# Minibinder mutations against a GNAT family acetyltransferase

The target is a GNAT family acetyltransferase from Gammaproteobacteria, possibly one domain of a larger protein.

Target sequence: MTVKLISAQVSGRGIVENLFRYYLYDMAVFMGWRVNKNGEYDVNLSLLDEYWSEPDNHPYLIQYQGEIAGFSLLRRYPDEESNYDIGQFFVLRKFEGKGVGREAFKQSVALYPGPWLTRVLHENKSALGFWLKVIAELTDGDFQHQTEVDVDLPMHFIRYQSVAAET

Starting binder, 76 residues: MSRKERRRRKRVEKLKRLLEKSFEFIEGMDIDQAKFWLWLLVNFLKRKIKRFNDPELTKLFKEFLKKVREEFKKKE

Structure prediction before any mutation:
Amino acid sequence: MTVKLISAQVSGRGIVENLFRYYLYDMAVFMGWRVNKNGEYDVNLSLLDEYWSEPDNHPYLIQYQGEIAGFSLLRRYPDEESNYDIGQFFVLRKFEGKGVGREAFKQSVALYPGPWLTRVLHENKSALGFWLKVIAELTDGDFQHQTEVDVDLPMHFIRYQSVAAET
Amino acid sequence: MSRKERRRRKRVEKLKRLLEKSFEFIEGMDIDQAKFWLWLLVNFLKRKIKRFNDPELTKLFKEFLKKVREEFKKKE
């Protein structure tokens, strides 16, 4: 109903960084990661700098009914910059099963019509199911799906088109 | 030394420091986590290195990847 994308300005970067730690926690389950000696998943948040320094990168917070629900971090695909790429996408577990992710995805790609790439870690089977479902709905099944090794990680590559939202 | 060449040398030195710190960060991890962080690093740096189109930066990046992949073999 009231899912909104809020531009994560530089002042909102800390919120994204806090959520990114929870995102890593969720990923650790299917990736089998271990915490360090301090009970934390290691993180290098300086790698997110480009979301706030590159003008065609677009970091968003996902808001549901006025509450922070996650992030949608959009960028150009590095190997083919004519494509947009969902760099990182995360919805807090509290908001699962409410259609928040589906709506945030639809709003994200509607902002930037044209060719898109979504990449999914091979180990992340639940995310694959989610992306295939929402992309198929968006495109009436008109997308391409293949598996590739991307920088030593097996990945699903899903290529599709997004059209502008109707008035 | 020209202003342009001074800026280029600063970029090279900045990349060297970033890659050294990145290697130390990756070296201390489990291999599965290290592969994820390498993937992130490459995805962020690839675009910048391509845009600068500087053979020295490209060489540094390629040497870094080779070094990391040798480290992955040790962890396996």
């Amino acid at each position: 109903m009231t899912v909104k994308l809020i531009s994560a300005q530089v002042s909102g970067r800390g919120i994204v960084e806090n959520l990114f730690r929870y995102y890593l926690y969720d990923m650790a389950v299917f990736m089998g990661w271990r915490v360090n000696k301090n009970g934390e998943y290691d993180v290098n948040l300086s790698l997110l700098d480009e979301y706030w320094s590159e003008p065609d990168n677009h970091p968003y917070l996902i808001q549901y009914q006025g509450e922070i629900a996650g992030f949608s971090l959009l960028r150009r695909y590095p190997d083919e910059e004519s494509n947009y790429d969902i760099g990182q996408f995360f919805v807090l577990r509290k908001f699962e099963g409410k259609g928040v992710g589906r709506e945030a995805f639809k709003q994200s790609v509607a902002l930037y019509p044209g060719p898109w790439l979504t990449r999914v870690l091979h180990e992340n089977k639940s995310a694959l199911g989610f992306w295939l479902k929402v992309i198929a709905e968006l495109t009436d099944g008109d997308f391409q799906h293949q598996t590739e090794v991307d920088v030593d990680l097996p990945m699903h590559f899903i290529r599709y088109q997004s059209v502008a939202a109707e008035t | 030394m020209s202003r342009k060449e001074r800026r280029r040398r600063k970029r090279v030195e900045k990349l060297k420091r970033l890659l050294e710190k990145s290697f130390e960060f990756i070296e201390g991890m489990d291999i599965d986590q290290a592969k994820f962080w390498l993937w992130l690093l490459v995805n962020f740096l690839k675009r910048k290195i391509k845009r600068f189109n500087d053979p020295e930066l490209t060489k540094l990046f390629k040497e870094f990847l080779k070094k990391v992949r040798e480290e992955f073999k040790k962890k396996e």

The site combines hydrophobic target residues (Leu24, Met27, Trp33, Leu47, Val151, Leu153) with an acidic stretch (Glu50, Glu54, Asp79, Glu81). The starting binder met it mainly through its second helix. All structures and binding changes here are computational predictions, not observations.

## Round 1: Asp30Glu

Asp30, in a binder loop, formed a salt bridge with target Arg34. Glutamate came out ahead in the prediction and became the running best. It kept the bridge and added a hydrogen bond to the Arg34 backbone, probably thanks to its longer reach.

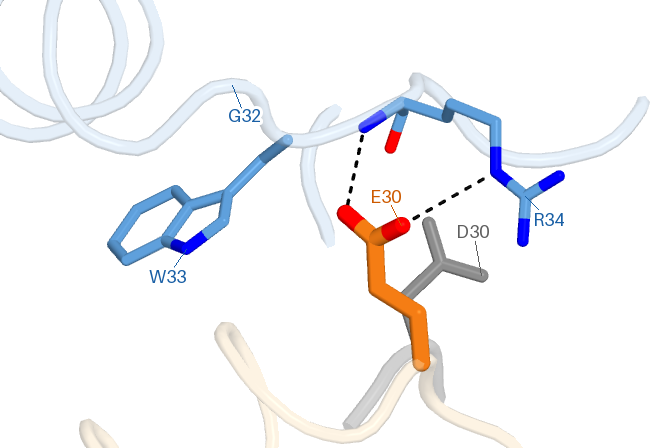
Asp30Glu beside target Gly32, Trp33 and Arg34, with the old side chain gray, the new one orange and target residues blue. In every panel, a dashed line is a polar contact in that particular model; the text goes by what most predictions agree on, which may be fewer bonds.

## Round 2: Asp32Lys/Phe44Ser

On the binder's second helix, Asp32 grazed target Met31 and Trp33, while Phe44 lay against Leu47, Glu50 and Tyr51. The pair was predicted to boost binding and was carried forward. Lys32 stayed marginal, Ser44 touched only Glu50, and binder Lys35 gained contact with target Asp152. Added positive charge may suit this acidic target, but neither mutation was tested alone.

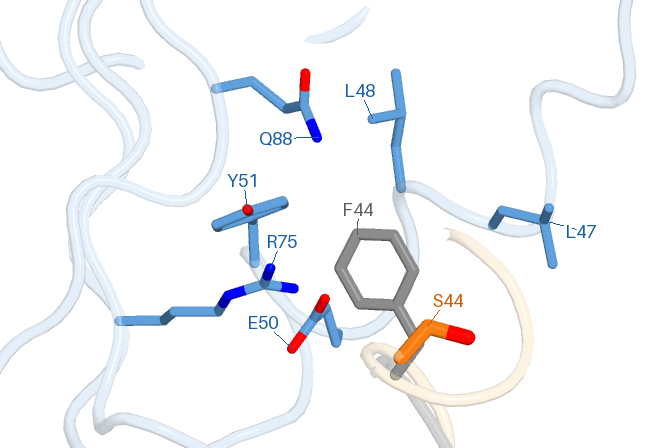
Phe44Ser among target Leu47, Leu48, Glu50 and Tyr51.

## Round 3: Lys35Leu/Leu38Val

Binder Lys35 rested on target Asp152 and Leu153, and Leu38 on Val151. With both replaced, the modelled interaction got weaker, so the running best stood. Leu35 kept only Leu153, and the shorter Val38 hardly reached Val151. Either loss could have been responsible.

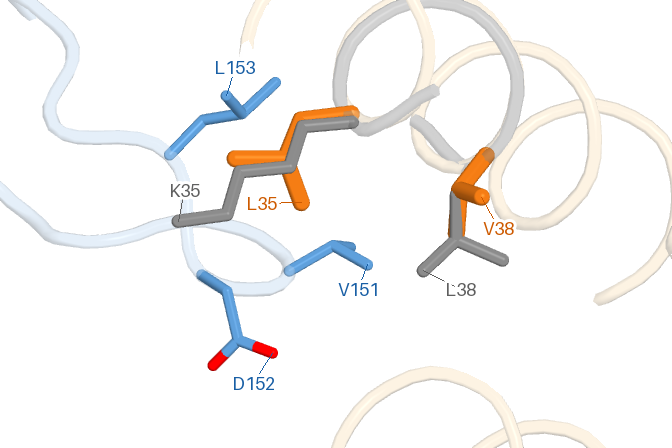
Lys35Leu/Leu38Val near target Val151, Asp152 and Leu153.

## Round 4: Glu30Gln

In the running best, binder Glu30 now simply leaned on target Arg34. Glutamine was predicted to be tolerated, without gain, and was not kept. It hydrogen-bonded to the backbone of target Gly32 and Arg34, suggesting that polarity and reach mattered more here than charge.

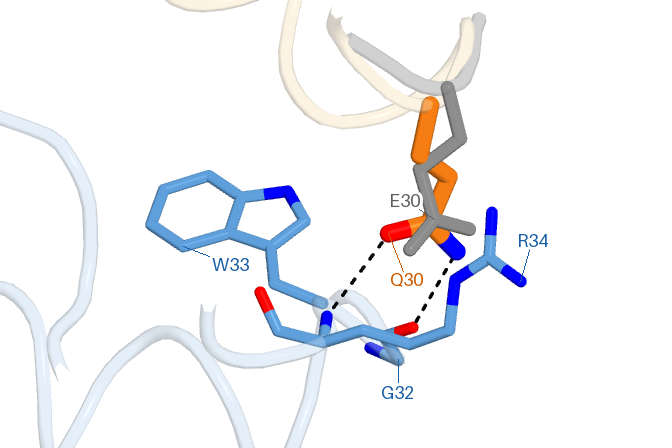
Glu30Gln beside target Gly32, Trp33 and Arg34.

## Round 5: Glu30Gln/Asn43Asp

Binder Glu30 touched target Arg34, and Asn43, on the second helix, contacted Pro78 and hydrogen-bonded to Arg119. This design was predicted to bind worse and was dropped. Asp43 formed salt bridges with target Arg75 and Arg119 but sat close to Asp150. Since Glu30Gln alone was neutral, Asn43Asp was the likely cause, perhaps through repulsion between the aspartates.

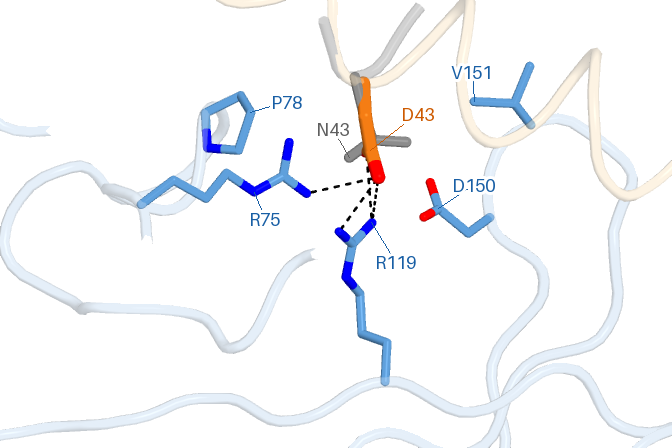
Asn43Asp among target Arg75, Pro78, Arg119 and Asp150.

## Round 6: Lys35His

Binder Lys35 spanned target Asp152 and Leu153. Histidine came out behind in the prediction and was discarded. Like leucine earlier, it retained only Leu153. A long, positive side chain probably suited the neighbouring aspartate better.

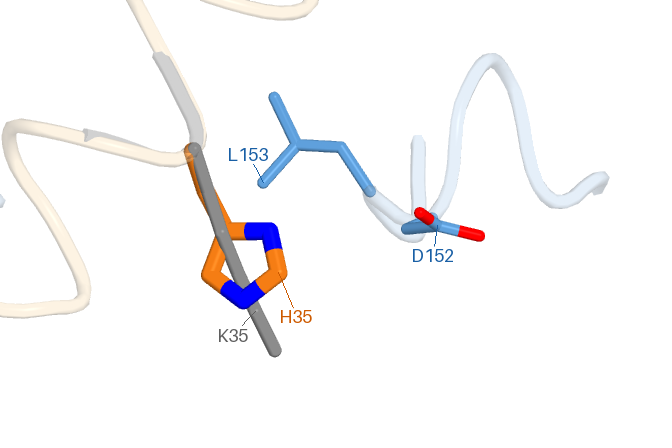
Lys35His next to target Asp152 and Leu153.

## Round 7: Met29His/Leu41Trp

Met29, in the binder loop, brushed target Asp42, while Leu41, on the second helix, sat against Leu47. The pair was predicted to be severely damaging, and the running best stayed. His29 gained a hydrogen bond to Asp42, but Trp41 found no stable partner. The indole may have been too bulky, though this round could not separate the two mutations.

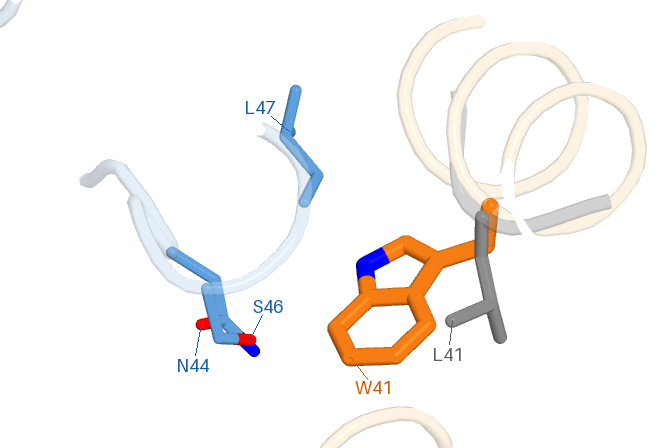
Leu41Trp near target Asn44, Ser46 and Leu47.

## Round 8: Phe25Asn

Phe25, on the binder's first helix, covered target Asp42, Val43 and Asn44. Asparagine left the modelled interaction about as strong and was not adopted. It made no lasting contact with the target, so the ring apparently contributed less than its contacts suggested.

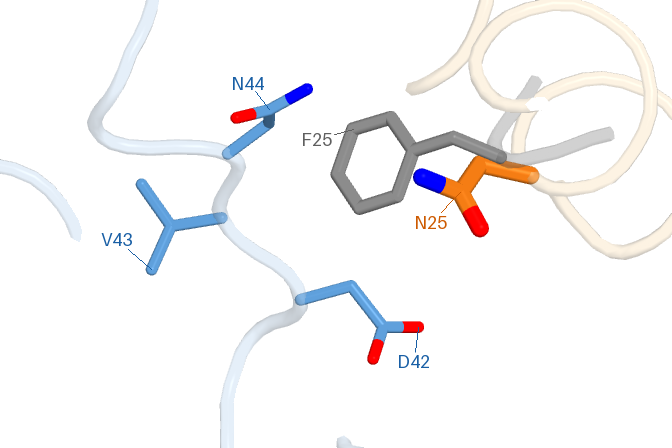
Phe25Asn opposite target Asp42, Val43 and Asn44.

## Round 9: Arg51Asn

Arg51, late in the binder's second helix, formed a salt bridge with target Glu54. Asparagine came out level in the prediction, so arginine remained. Asn51 only skimmed target Glu81. The lost bridge may have been exposed to water and thus worth little.

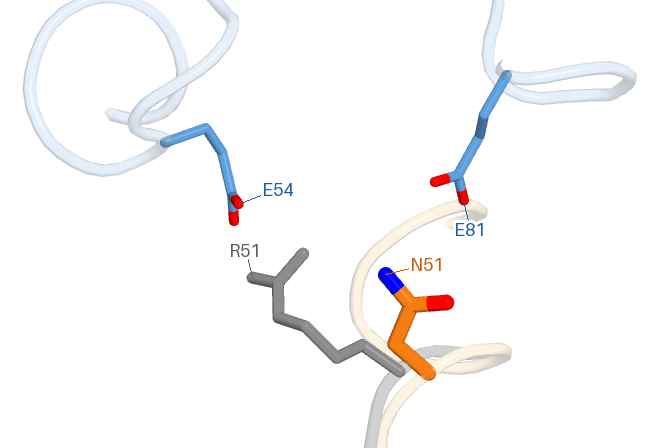
Arg51Asn near target Glu54 and Glu81.

## Round 10: Leu41Tyr

Binder Leu41 made a hydrophobic contact with target Leu47. Tyrosine was predicted to diminish binding sharply and was rejected. It still touched Leu47, but binder Trp37 lost target Leu24 and Asn44, and contacts shifted elsewhere along the helix. A large ring here probably disturbed how the helix sat, which would also fit the tryptophan result.

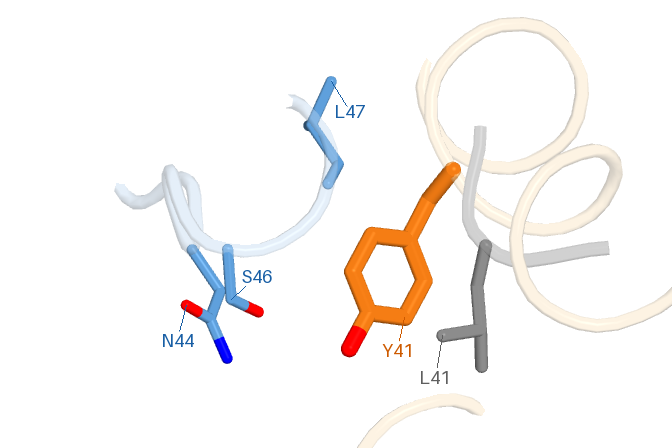
Leu41Tyr near target Asn44, Ser46 and Leu47.

## Round 11: Arg51Ile

Binder Arg51 was paired with target Glu54. Isoleucine made no appreciable difference to predicted binding and was not retained. It had only a glancing contact with target Glu81. With polar and hydrophobic replacements both tolerated, the bridge looked dispensable.

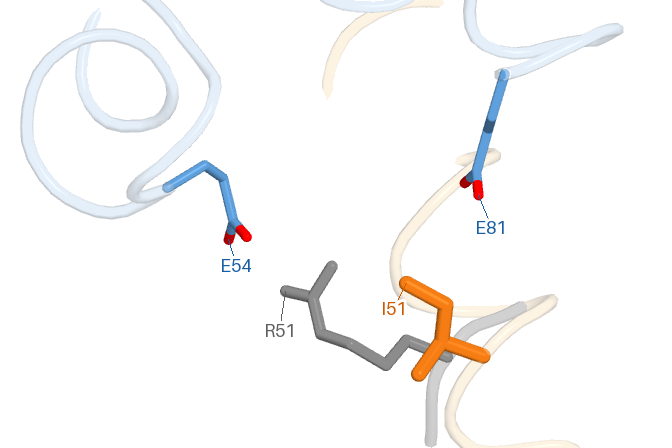
Arg51Ile near target Glu54 and Glu81.

## Round 12: Trp39Tyr/Leu40Glu

Midway along the binder's second helix, Trp39 contacted target Arg119, Val151, Leu153 and Met155 and hydrogen-bonded to Asp150, while Leu40 touched Leu47. The modelled interaction got much weaker, and the pair was dropped. Tyr39 kept the same neighbours but hydrogen-bonded to Arg119 instead. Glu40 left Leu47 for a hydrogen bond to target Gln88. Putting a charge at a hydrophobic contact was a plausible cause, though it was not isolated.

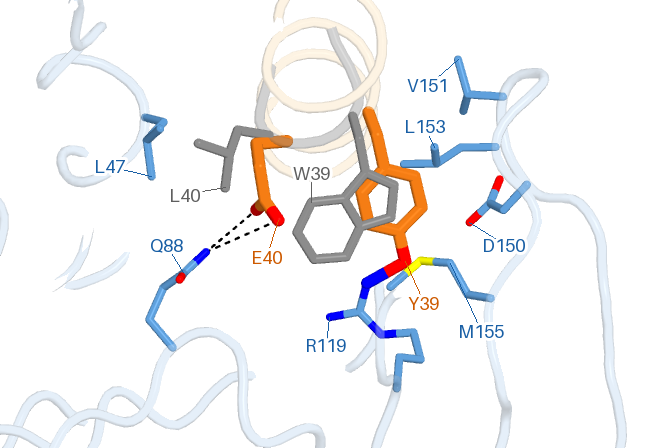
Trp39Tyr/Leu40Glu among target Leu47, Gln88, Arg119, Asp150 and Val151.

## Round 13: Glu30Met/Arg47Lys

Binder Glu30 touched target Arg34. Arg47, on the second helix, formed salt bridges with target Asp56 and Glu81, hydrogen-bonded to Asn57 and lay along Arg76 and Pro78. The double mutant came out behind in the prediction and was set aside. Met30 moved onto target Gly32 and Trp33, and Lys47 merely touched Glu81. Lysine probably could not sustain the guanidinium group's network, although losing polarity at position 30 may also have counted.

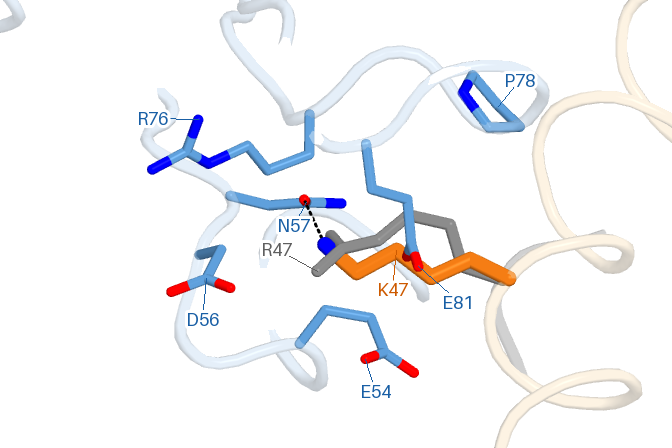
Arg47Lys among target Asp56, Asn57, Arg76, Pro78 and Glu81.

## Round 14: Leu38Phe/Trp39Gln

Binder Leu38 rested on target Val151, and Trp39 stretched across Arg119, Asp150, Val151, Leu153 and Met155. The pair was predicted to be advantageous and became the running best. Phe38 stayed on Val151, while Gln39 kept only Val151 and Leu153. Binder Leu41 and Ser44 gained target Asn44 and Leu47, respectively, and binder Asn43 switched its hydrogen bond from Arg119 to Asp150. Binder Lys35 lost its contacts. The helix may have settled differently, but the contacts did not clearly explain the gain or credit either mutation.

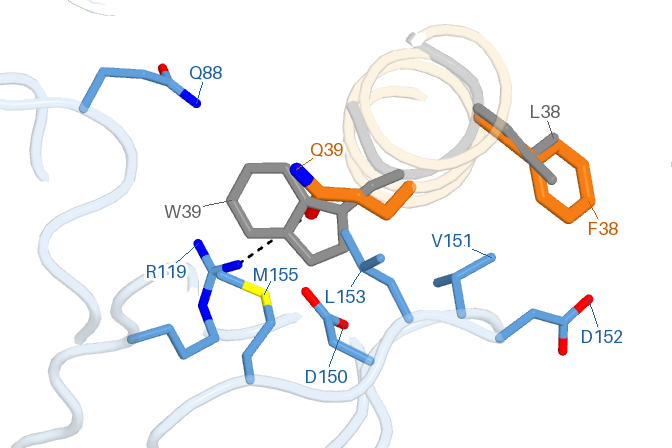
Leu38Phe/Trp39Gln near target Arg119, Asp150, Val151, Leu153 and Met155.

## Round 15: Glu63Asp

Glu63, on the binder's third helix, had no persistent contact with the target. Aspartate was predicted to be neutral, leaving the running best unchanged. It too stayed clear of the target, which presumably explained the result.

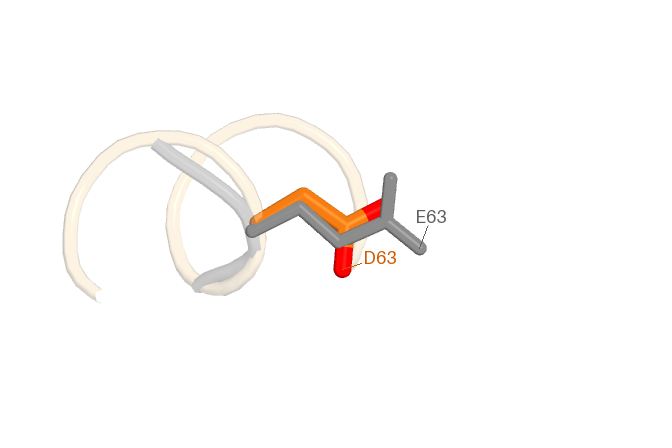
Glu63Asp, with no target residue close enough to be drawn.

## Final design

The best design overall came from round 14 and carried Asp30Glu/Asp32Lys/Leu38Phe/Trp39Gln/Phe44Ser. It was predicted to bind far better than the start, with a confidently modelled interface in which binder Lys32 now formed a salt bridge with target Glu123.

Final sequence: MSRKERRRRKRVEKLKRLLEKSFEFIEGMEIKQAKFWFQLLVNSLKRKIKRFNDPELTKLFKEFLKKVREEFKKKE

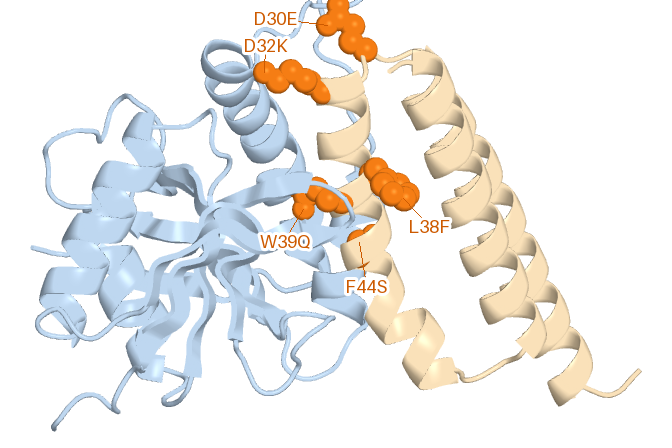
The final complex, with the target pale blue, the binder pale orange and side chains that differ from the start as orange spheres.

## What the target wants

The predictions favored a binder helix with a hydrophobic centre and basic ends. Binder Phe36 and Trp37, never mutated, covered target Leu24 and its neighbours, while Leu40 and Leu41 met Leu47. Binder Phe38, Gln39 and Val42 lined target Val151. Binder Lys46, Arg47 and Lys50 paired with target Asp79 and Glu81, and Arg69 with Asp152.

Among the binder positions tested, the predictions favored a long polar residue at 30, lysine at 35 (while Trp39 was present), neutral asparagine at 43, leucine at 41 and probably arginine at 47. Positions 25, 51 and 63 tolerated change, and large aromatics at 39 and 44 could be given up in the pairs tried. The clearest thing to avoid was a bulky ring at 41, followed, less certainly, by acidic residues at 40 or 43.